# Fitting an antibody to a Bacteroidota response regulator

The target is a response regulator from Bacteroidota. Its site spans helical residues near both ends of the chain and an adjoining loop, mixing hydrophobic and charged side chains.

Target sequence: MEKRILIFDDDVTILDIMEYVLEDKGWKVFISNQSNNAIEKVTSIMPCIIIMDYNIPDIGGVNAIKNIKKQKELQHIPIVLFSAHADIKKLATDAQADAYLSKPFDLGNLYKTLEQLSKNN

Starting antibody Fv: VH: QVQLVQSGAEVKKPGASVKVSCKASGYGSSNIAINWMRQAPGQGLEWMGYIEPSEDITTYADKFQGRVTFTLDTSISTAYMELSRLRSDDTAVYYCARLQVEEGVLLLLYWGQGTLVTVSS VL: DVVMTQSPLSLPVTLGQPASISCRSSQSLVSRKGKKFLHWYLQKPGQSPQLLIYLVSNRLSGVPDRFSGSGSGTDFTLKISRVEAEDVGVYYCMQLRPNSVTFGQGTKLEIK

Predicted starting complex, target first:
């Protein structure tokens, strides 16, 4: 009954606060600061939810999401696109993300997004 | 622009109840996490508790447990604080504030303008 | 429950002179990852509280550099190197967690 979440972001201050607030909600948090091994990372962890930064180094957040969604064994895992970009809703749609989260964010939006994605499992 | 607007001042008799509203507007206001504080005349700030939109989870400070109720109406981005069985020492300005993560830091950056509640016989 | 204790509670200061406010917590405010959950607010007369310094020592954008914060563990200090008239108000230290907020009693800074 372990709630696993994998966050792809290279911003240490973001990763630190995300880990703190999500652990407060009972998540076991895993992180990656790059996207070139995204499929291997997701496969080794099998997270319940993925948070993908748009600007993650290497192939980028959009391409990483698409690559994960192409894998039959991984395509069921919900993915949240995470970005400060003004058009984040459109970017999430184009990337085939299941949800999006803007930077900066209300803590309530984070928790509600994860709650909604967990119900769809 | 992010803004929190509270309902107007209220005058109540001891034993009555008061319900203060806090309406959020601007970016990210649909799923707000709200902290409630109060400040008696000439006194310091006092935390009353917190509500988040995920399953309407609430935390009440021990002093207010049993007398305060927080609710959210996410359809109109409005939080409510109801304090019952009012006493004269409940005379205070009541504040709402949003709980946000900004630049990797958890902050109470945006506050409502305050609502004066006066309890007198 | 974390208790935050400020001293002094009243701080009359001559214009241009330094001011120092102490805040002590009943428990360490340092997380196991080294985060220090201590912030400083100023409430000017007739206004809502406004953030000055977050995570002990970081000034919010627009806060003058005459304000500085320091401390670790349970002991924290806010300093104003040269007090100006607009610095009048009540200063609060505060610890902040997602579901736990505690303020110090406040320090009323006045020009004497």
């Amino acid at each position: 009954m372990e709630k696993r979440i994998l966050i792809f972001d290279d911003d240490v201050t973001i990763l630190d606060i995300m880990e703190y607030v999500l652990e407060d909600k009972g998540w076991k948090v895993f992180i990656s600061n790059q996207s070139n091994n995204a499929i291997e990372k997701v496969t080794s962890i099998m997270p319940c939810i993925i948070i993908m930064d748009y600007n993650i180094p290497d192939i980028g957040g959009v391409n990483a999401i698409k690559n994960i969604k192409k894998q039959k064994e991984l395509q069921h895992i919900p993915i949240v696109l995470f970005s400060a970009h003004a058009d984040i809703k459109k970017l999430a749609t184009d990337a085939q993300a299941d949800a999006y989260l803007s930077k900066p964010f209300d803590l309530g939006n984070l928790y509600k997004t994860l709650e909604q994605l967990s119900k769809n499992n | 622009q992010v803004q929190l607007v509270q309902s107007g001042a209220e005058v109540k008799k001891p034993g009555a109840s008061v319900k203060v509203s806090c309406k959020a507007s601007g970016y990210g206001s649909s799923n707000i996490a709200i902290n409630w504080m109060r400040q008696a005349p000439g006194q310091g700030l006092e935390w009353m508790g917190y509500i988040e939109p995920s399953e309407d989870i609430t935390t009440y400070a021990d002093k207010f447990q049993g007398r305060v109720t927080f609710t959210l109406d996410t359809s109109i981005s409005t939080a409510y604080m109801e304090l019952s069985r009012l006493r004269s020492d409940d005379t205070a300005v009541y504040y709402c504030a949003r709980l946000q993560v900004e630049e990797g830091v958890l902050l109470l950056l945006y506050w409502g303008q305050g609502t004066l509640v006066t309890v007198s016989s | 429950d974390v208790v935050m204790t400020q001293s002094p509670l009243s701080l009359p200061v001559t214009l241009g002179q330094p001011a120092s406010i102490s805040c002590r917590s009943s428990q360490s405010l340092v997380s196991r990852k080294g985060k220090k959950f201590l912030h400083w607010y100023l409430q000017k007369p007739g206004q809502s509280p406004q953030l000055l310094i977050y995570l002990v020592s970081n000034r919010l954008s627009g806060v003058p550099d005459r304000f500085s914060g320091s401390g670790s563990g349970t002991d924290f200090t806010l300093k104003i190197s040269r007090v100006e008239a607009e610095d009048v108000g009540v200063y609060y230290c505060m610890q902040l967690r997602p579901n736990s907020v505690t303020f110090g009693q406040g320090t009323k800074l006045e020009i004497k």

All structures and binding changes here are computed, and none has been checked by measurement. Numbering runs sequentially along each chain rather than by an antibody scheme. Binder residues are marked VH or VL; the others are the target's. Each variant is compared with the reference, the best design so far.

## CDR-H3 and its neighbours

VH Glu102 rests against Pro104. Is mutating glutamate 102 to methionine worthwhile?

Result: Probably not; binding is predicted to fall. No reliable complex emerges, so contacts cannot explain why.

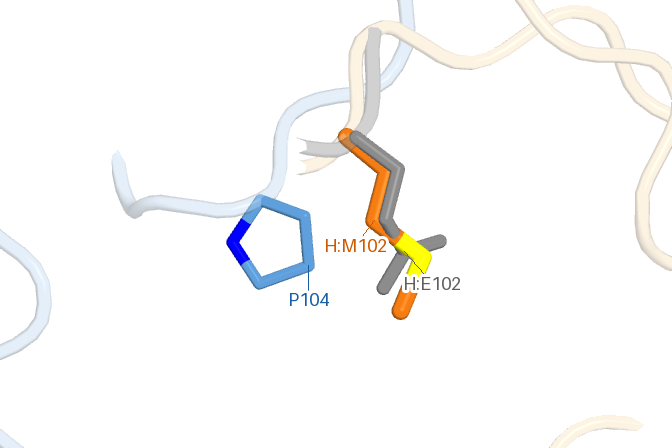
VH glutamate 102 to methionine beside Pro104, with the old side chain gray, the new orange and the target blue. Here and below, any dashes link polar atoms that lie close in one sampled model; the description keeps to bonds found in a majority of the models.

VH Val105 has no lasting target contact. What happens to binding with valine 105 to alanine?

Result: Predicted binding improves greatly, making this the reference. The alanine grazes Ile17, and VH Leu106 now meets Leu107. A smaller side chain may let the loop settle closer.

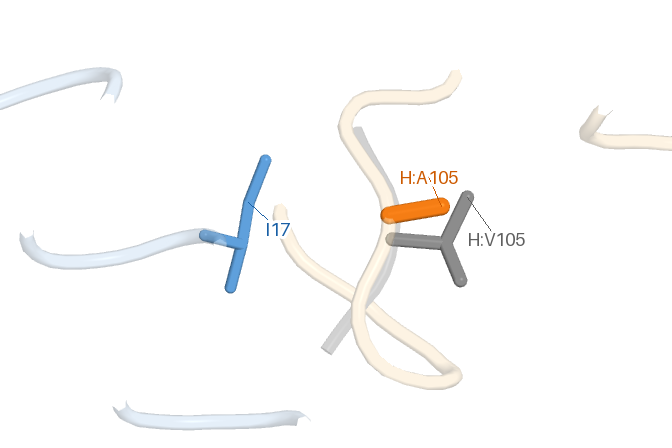
VH valine 105 to alanine beside Ile17.

VH Asn31 touches Asn109 and Lys112, and VH Val101 touches Ile17 and Phe105; both form backbone hydrogen bonds. Which way do asparagine 31 to aspartate and valine 101 to leucine push binding?

Result: Sharply downward in the prediction, with no dependable pose. Leucine may fit poorly, but either mutation could be responsible.

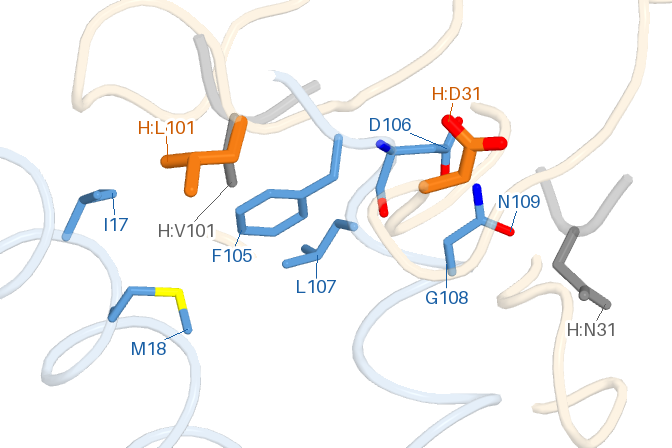
VH valine 101 to leucine and asparagine 31 to aspartate, overlaid on the earlier pose near Ile17, Phe105 and Asn109.

VH Ser54 touches Tyr111 and hydrogen-bonds to Glu115, while VH Leu106 meets Leu107. Is serine 54 to lysine with leucine 106 to phenylalanine better, worse or a tie?

Result: Far worse, as modelled. The binder's placement becomes uncertain; either larger residue might crowd the interface.

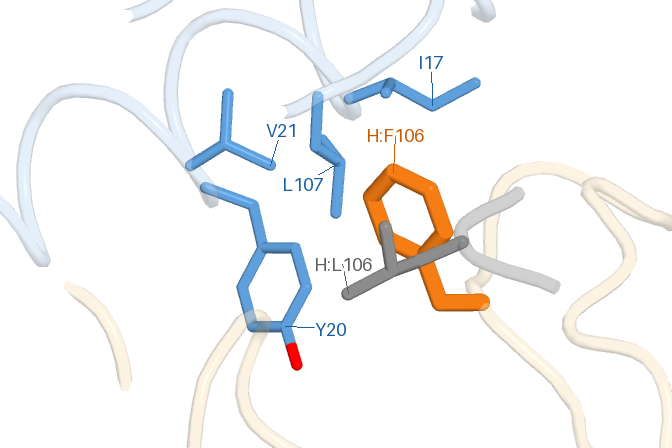
VH leucine 106 to phenylalanine among Ile17, Tyr20, Val21 and Leu107.

## The flanking loops

VH Ile57 grazes Lys25, and VL Ser31 has no stable contact. Will binding loosen after VH isoleucine 57 to aspartate and VL serine 31 to histidine?

Result: No, it is predicted to tighten, and both mutations enter the reference. The histidine lies against Tyr20, while the aspartate finds no steady partner. Ring packing plausibly helps, though neither mutation is tested alone.

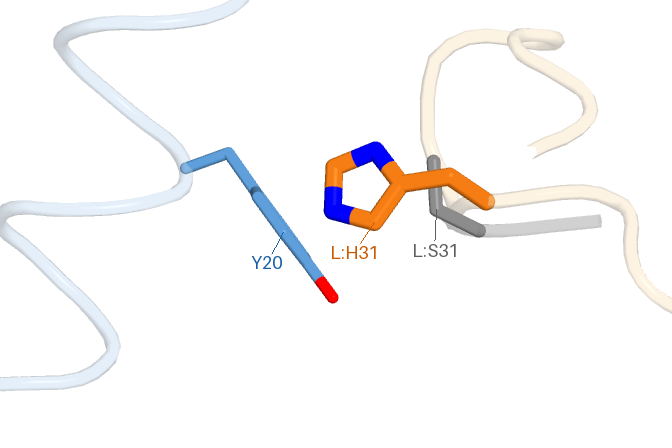
VL serine 31 to histidine beside Tyr20.

VH Asn31 touches Asn109 and Lys112; VH Glu55 hydrogen-bonds through its backbone to the like-charged Glu115. Are asparagine 31 to phenylalanine and glutamate 55 to glutamine worth making?

Result: Probably not; weaker binding is expected. The backbone bonds survive and the repulsion goes, but packing on Asn109 is lost and VH Ser54 switches its hydrogen bond from Lys25 to Glu115. These shifts may outweigh the relief.

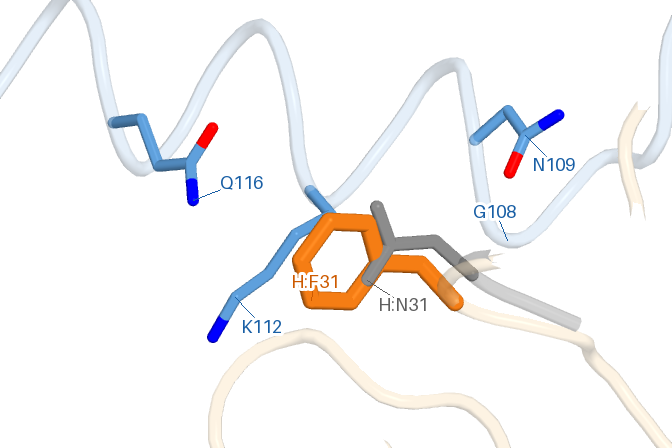
VH asparagine 31 to phenylalanine near Asn109, Lys112 and Gln116.

## Around Phe105 and Leu107

VH Val101 sits against Ile17 and Phe105, and VH Glu103 brushes Thr13. How does binding respond to valine 101 to methionine with glutamate 103 to threonine?

Result: Computed binding deteriorates badly, leaving no trustworthy pose. This hydrophobic spot may prefer compact valine, although the threonine could also contribute.

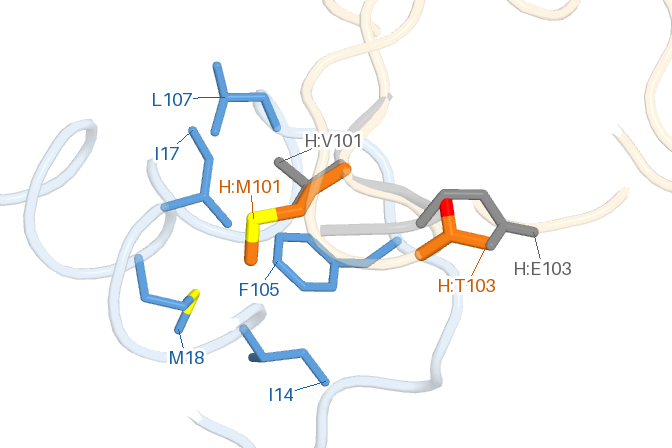
VH valine 101 to methionine and glutamate 103 to threonine near Ile17, Met18 and Phe105.

VH Ile32 lightly touches Asp106 and Gly108, while VH Leu106 now rests on Val21. Where do isoleucine 32 to asparagine and leucine 106 to threonine send binding?

Result: Steeply downward, by prediction, without a credible complex. Both mutations add polarity where hydrophobic packing may support the loops.

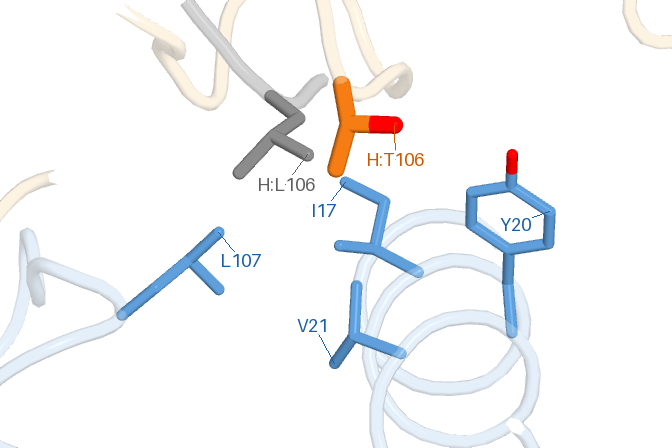
VH leucine 106 to threonine among Ile17, Tyr20, Val21 and Leu107.

VH Asn31 contacts Asn109 and Lys112, and VL Arg97 skims Tyr20. How would you tag VH asparagine 31 to isoleucine with VL arginine 97 to tryptophan: better, worse or tie?

Result: Much worse in the calculation. The structure is too uncertain to show why.

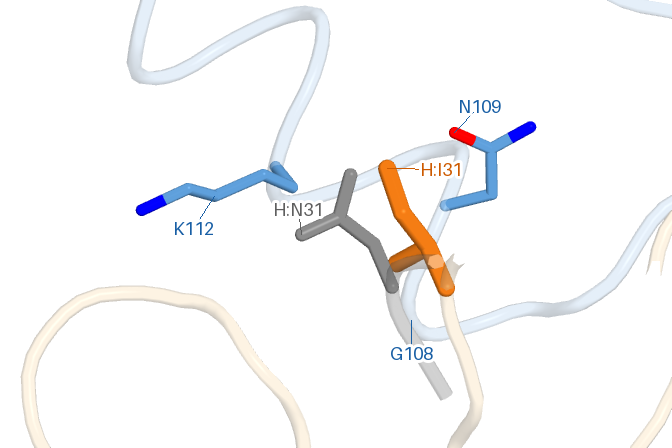
VH asparagine 31 to isoleucine near Gly108, Asn109 and Lys112.

VH Glu55 bonds through its backbone to Glu115, and VH Leu99 holds Leu107 by backbone and side chain. Will glutamate 55 to lysine and leucine 99 to lysine weaken binding?

Result: Yes, a large loss is predicted. Those contacts persist, though VH Ser54 loses its bond to Lys25. Burying a charge against Leu107 could be the cost, but that is not isolated.

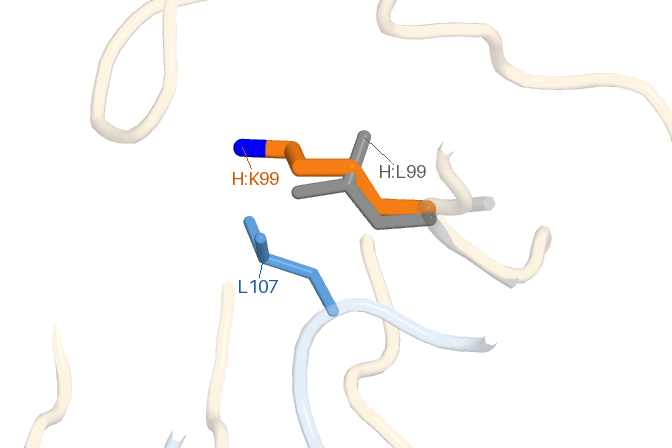
VH leucine 99 to lysine beside Leu107.

## From Pro104 to the Tyr111 helix

The backbone of VH Gly28 bonds to Asn109; VH Glu52 forms a salt bridge with Lys25 and touches Tyr111. Are glycine 28 to glutamine and glutamate 52 to arginine worthwhile?

Result: Probably, yes. A gain is predicted, and this becomes the reference. Glutamine hydrogen-bonds to the backbone of Pro104 and Asp106 and leans on Phe105. Arginine lies along Leu107 and Tyr111. Together these contacts seem to outweigh placing a positive charge near Lys25.

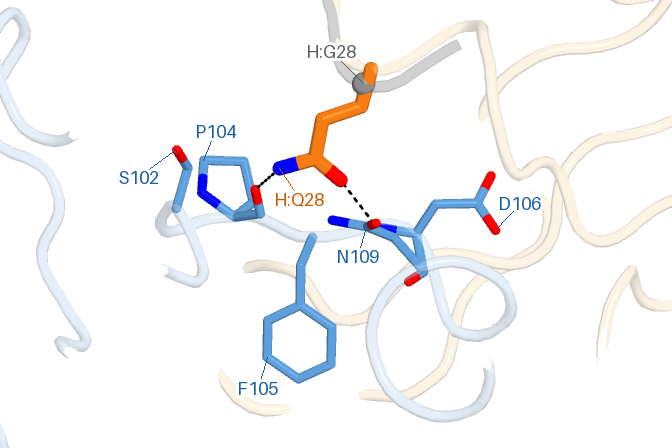
VH glycine 28 to glutamine near Pro104, Phe105, Asp106 and Asn109.

VH Pro53 sits on Gly108 and Lys112, and VL Lys33 pairs with Asp16. What direction does binding take with VH proline 53 to tyrosine and VL lysine 33 to tyrosine?

Result: Modelled binding drops sharply. VH Tyr53 adds contacts with Lys25, Tyr111 and Glu115, but its neighbours lose theirs with Leu107, Tyr111 and Glu115, suggesting a displaced loop. The Asp16 salt bridge also goes.

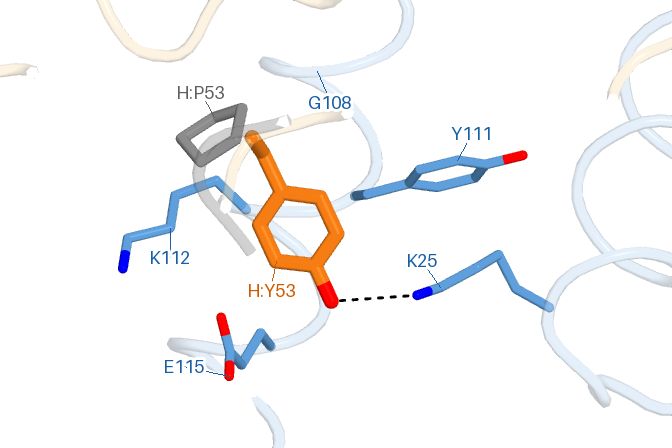
VH proline 53 to tyrosine near Lys25, Tyr111, Lys112 and Glu115.

## The Ile17 patch and the rim

VH Val101 nestles against Ile17 and Phe105, while VH Ala105 just reaches Ile17. Which way do valine 101 to tyrosine and alanine 105 to tryptophan move binding?

Result: Far downward, as computed, with no convincing pose. The aromatic rings probably need more room than this patch offers.

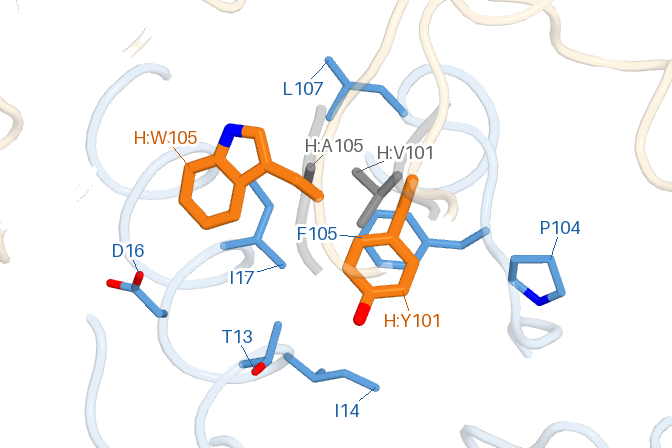
VH valine 101 to tyrosine and alanine 105 to tryptophan near Ile17, Pro104 and Phe105.

VH Asn31 still touches Asn109 and Lys112. Is asparagine 31 to tryptophan better, worse or a tie?

Result: A predicted tie, so the reference stays. Tryptophan keeps these contacts and adds Gln116. The retained backbone bond to Asn109 may matter more than extra surface.

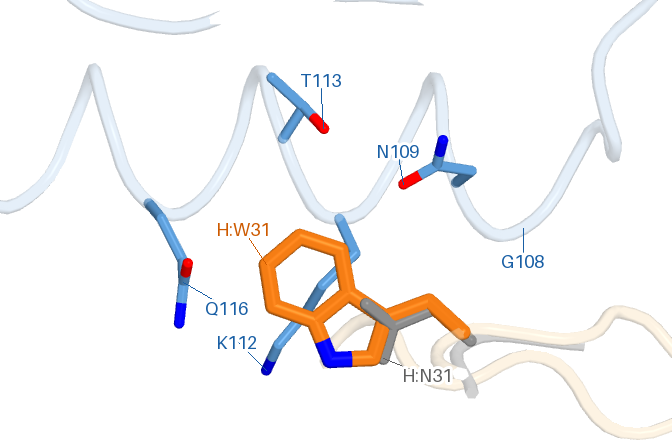
VH asparagine 31 to tryptophan near Asn109, Lys112 and Gln116.

VH Glu102 touches Pro104, and VL Arg32 forms salt bridges with Glu19 and Glu23. Is the target held less tightly after VH glutamate 102 to valine and VL arginine 32 to aspartate?

Result: No, about equally tightly in the model, and the reference stands. Valine keeps the Pro104 contact, while aspartate loses the bridges. They may be worth little, or new packing by VH Gln100 may compensate.

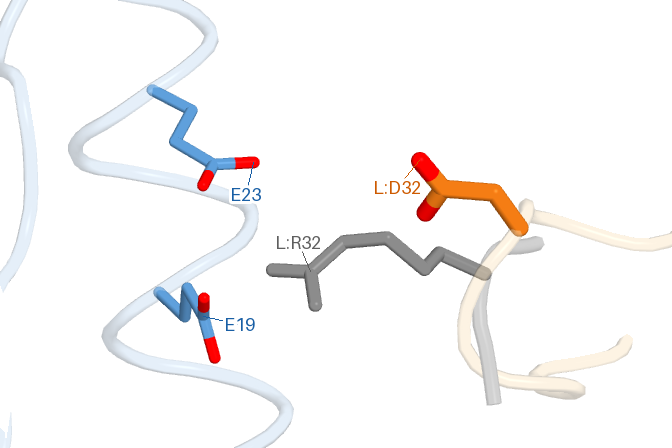
VL arginine 32 to aspartate near Glu19 and Glu23.

## The CDR-H2 turn

VH Pro53 rests on Gly108 and Lys112, and VL Lys35 on Asp16. Is VH proline 53 to tryptophan with VL lysine 35 to asparagine worth trying?

Result: Probably not; binding is expected to decline. Tryptophan adds Tyr111 and Glu115, but its neighbours lose contacts, and asparagine scarcely reaches Asp16. The turn may again be displaced.

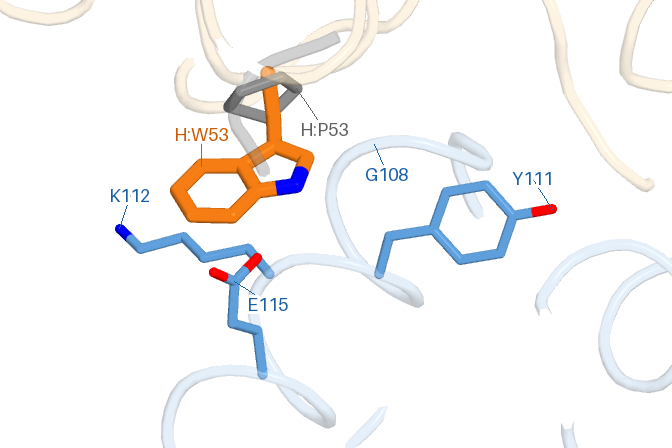
VH proline 53 to tryptophan near Gly108, Tyr111, Lys112 and Glu115.

At that same contact with Gly108 and Lys112, how does binding change with VH proline 53 to asparagine alone?

Result: Predicted binding deteriorates greatly. Asparagine keeps both contacts, yet VH Arg52 leaves Leu107, VH Ser54 leaves Tyr111, and VH Glu55 loses its bond to Glu115. Every replacement tried shares these losses, suggesting that proline's rigid ring positions its neighbours.

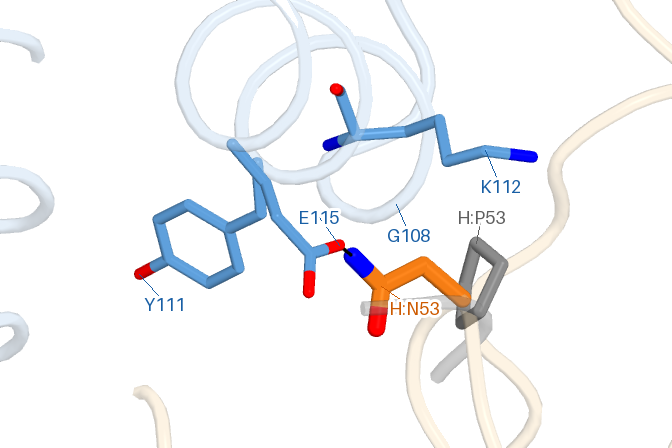
VH proline 53 to asparagine near Gly108, Tyr111, Lys112 and Glu115.

## The whole interface

The best design combines VH glycine 28 to glutamine, glutamate 52 to arginine, isoleucine 57 to aspartate and valine 105 to alanine with VL serine 31 to histidine. It is predicted to bind far better than the start, with a confidently modelled interface.

Final sequence: VH: QVQLVQSGAEVKKPGASVKVSCKASGYQSSNIAINWMRQAPGQGLEWMGYIRPSEDDTTYADKFQGRVTFTLDTSISTAYMELSRLRSDDTAVYYCARLQVEEGALLLLYWGQGTLVTVSS VL: DVVMTQSPLSLPVTLGQPASISCRSSQSLVHRKGKKFLHWYLQKPGQSPQLLIYLVSNRLSGVPDRFSGSGSGTDFTLKISRVEAEDVGVYYCMQLRPNSVTFGQGTKLEIK

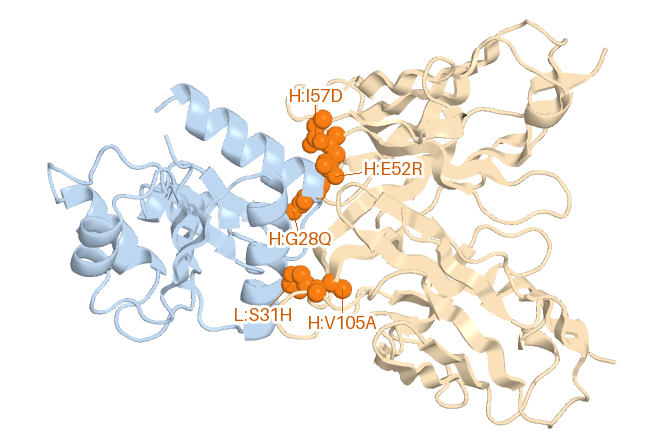
The final complex, with the target pale blue, the binder pale orange and mutated side chains as orange spheres.

The predictions favor modestly sized hydrophobic residues against Ile17, Phe105 and Leu107: VH Leu99, Val101 and a small Ala105, with VH Leu106 retained nearby. Backbone hydrogen bonds to Phe105, Leu107 and Asn109 and a salt bridge from VH Arg98 to Asp106 accompany this core, while VH Pro53 appears to shape CDR-H2.

Around it, they favor two pairs whose members are not tested separately. VH Gln28 bonds to the target's loop while VH Arg52 covers Leu107 and Tyr111. VL His31 sets a ring against Tyr20 while VH Asp57 pairs with Lys25 in the final model.

They argue against replacing VH Pro53 and, from combined mutations, against enlarging VH positions 101, 105 or 106 or making VH positions 32, 99 or 106 polar. Extra contacts alone do not ensure a predicted gain, particularly when neighbouring residues lose theirs.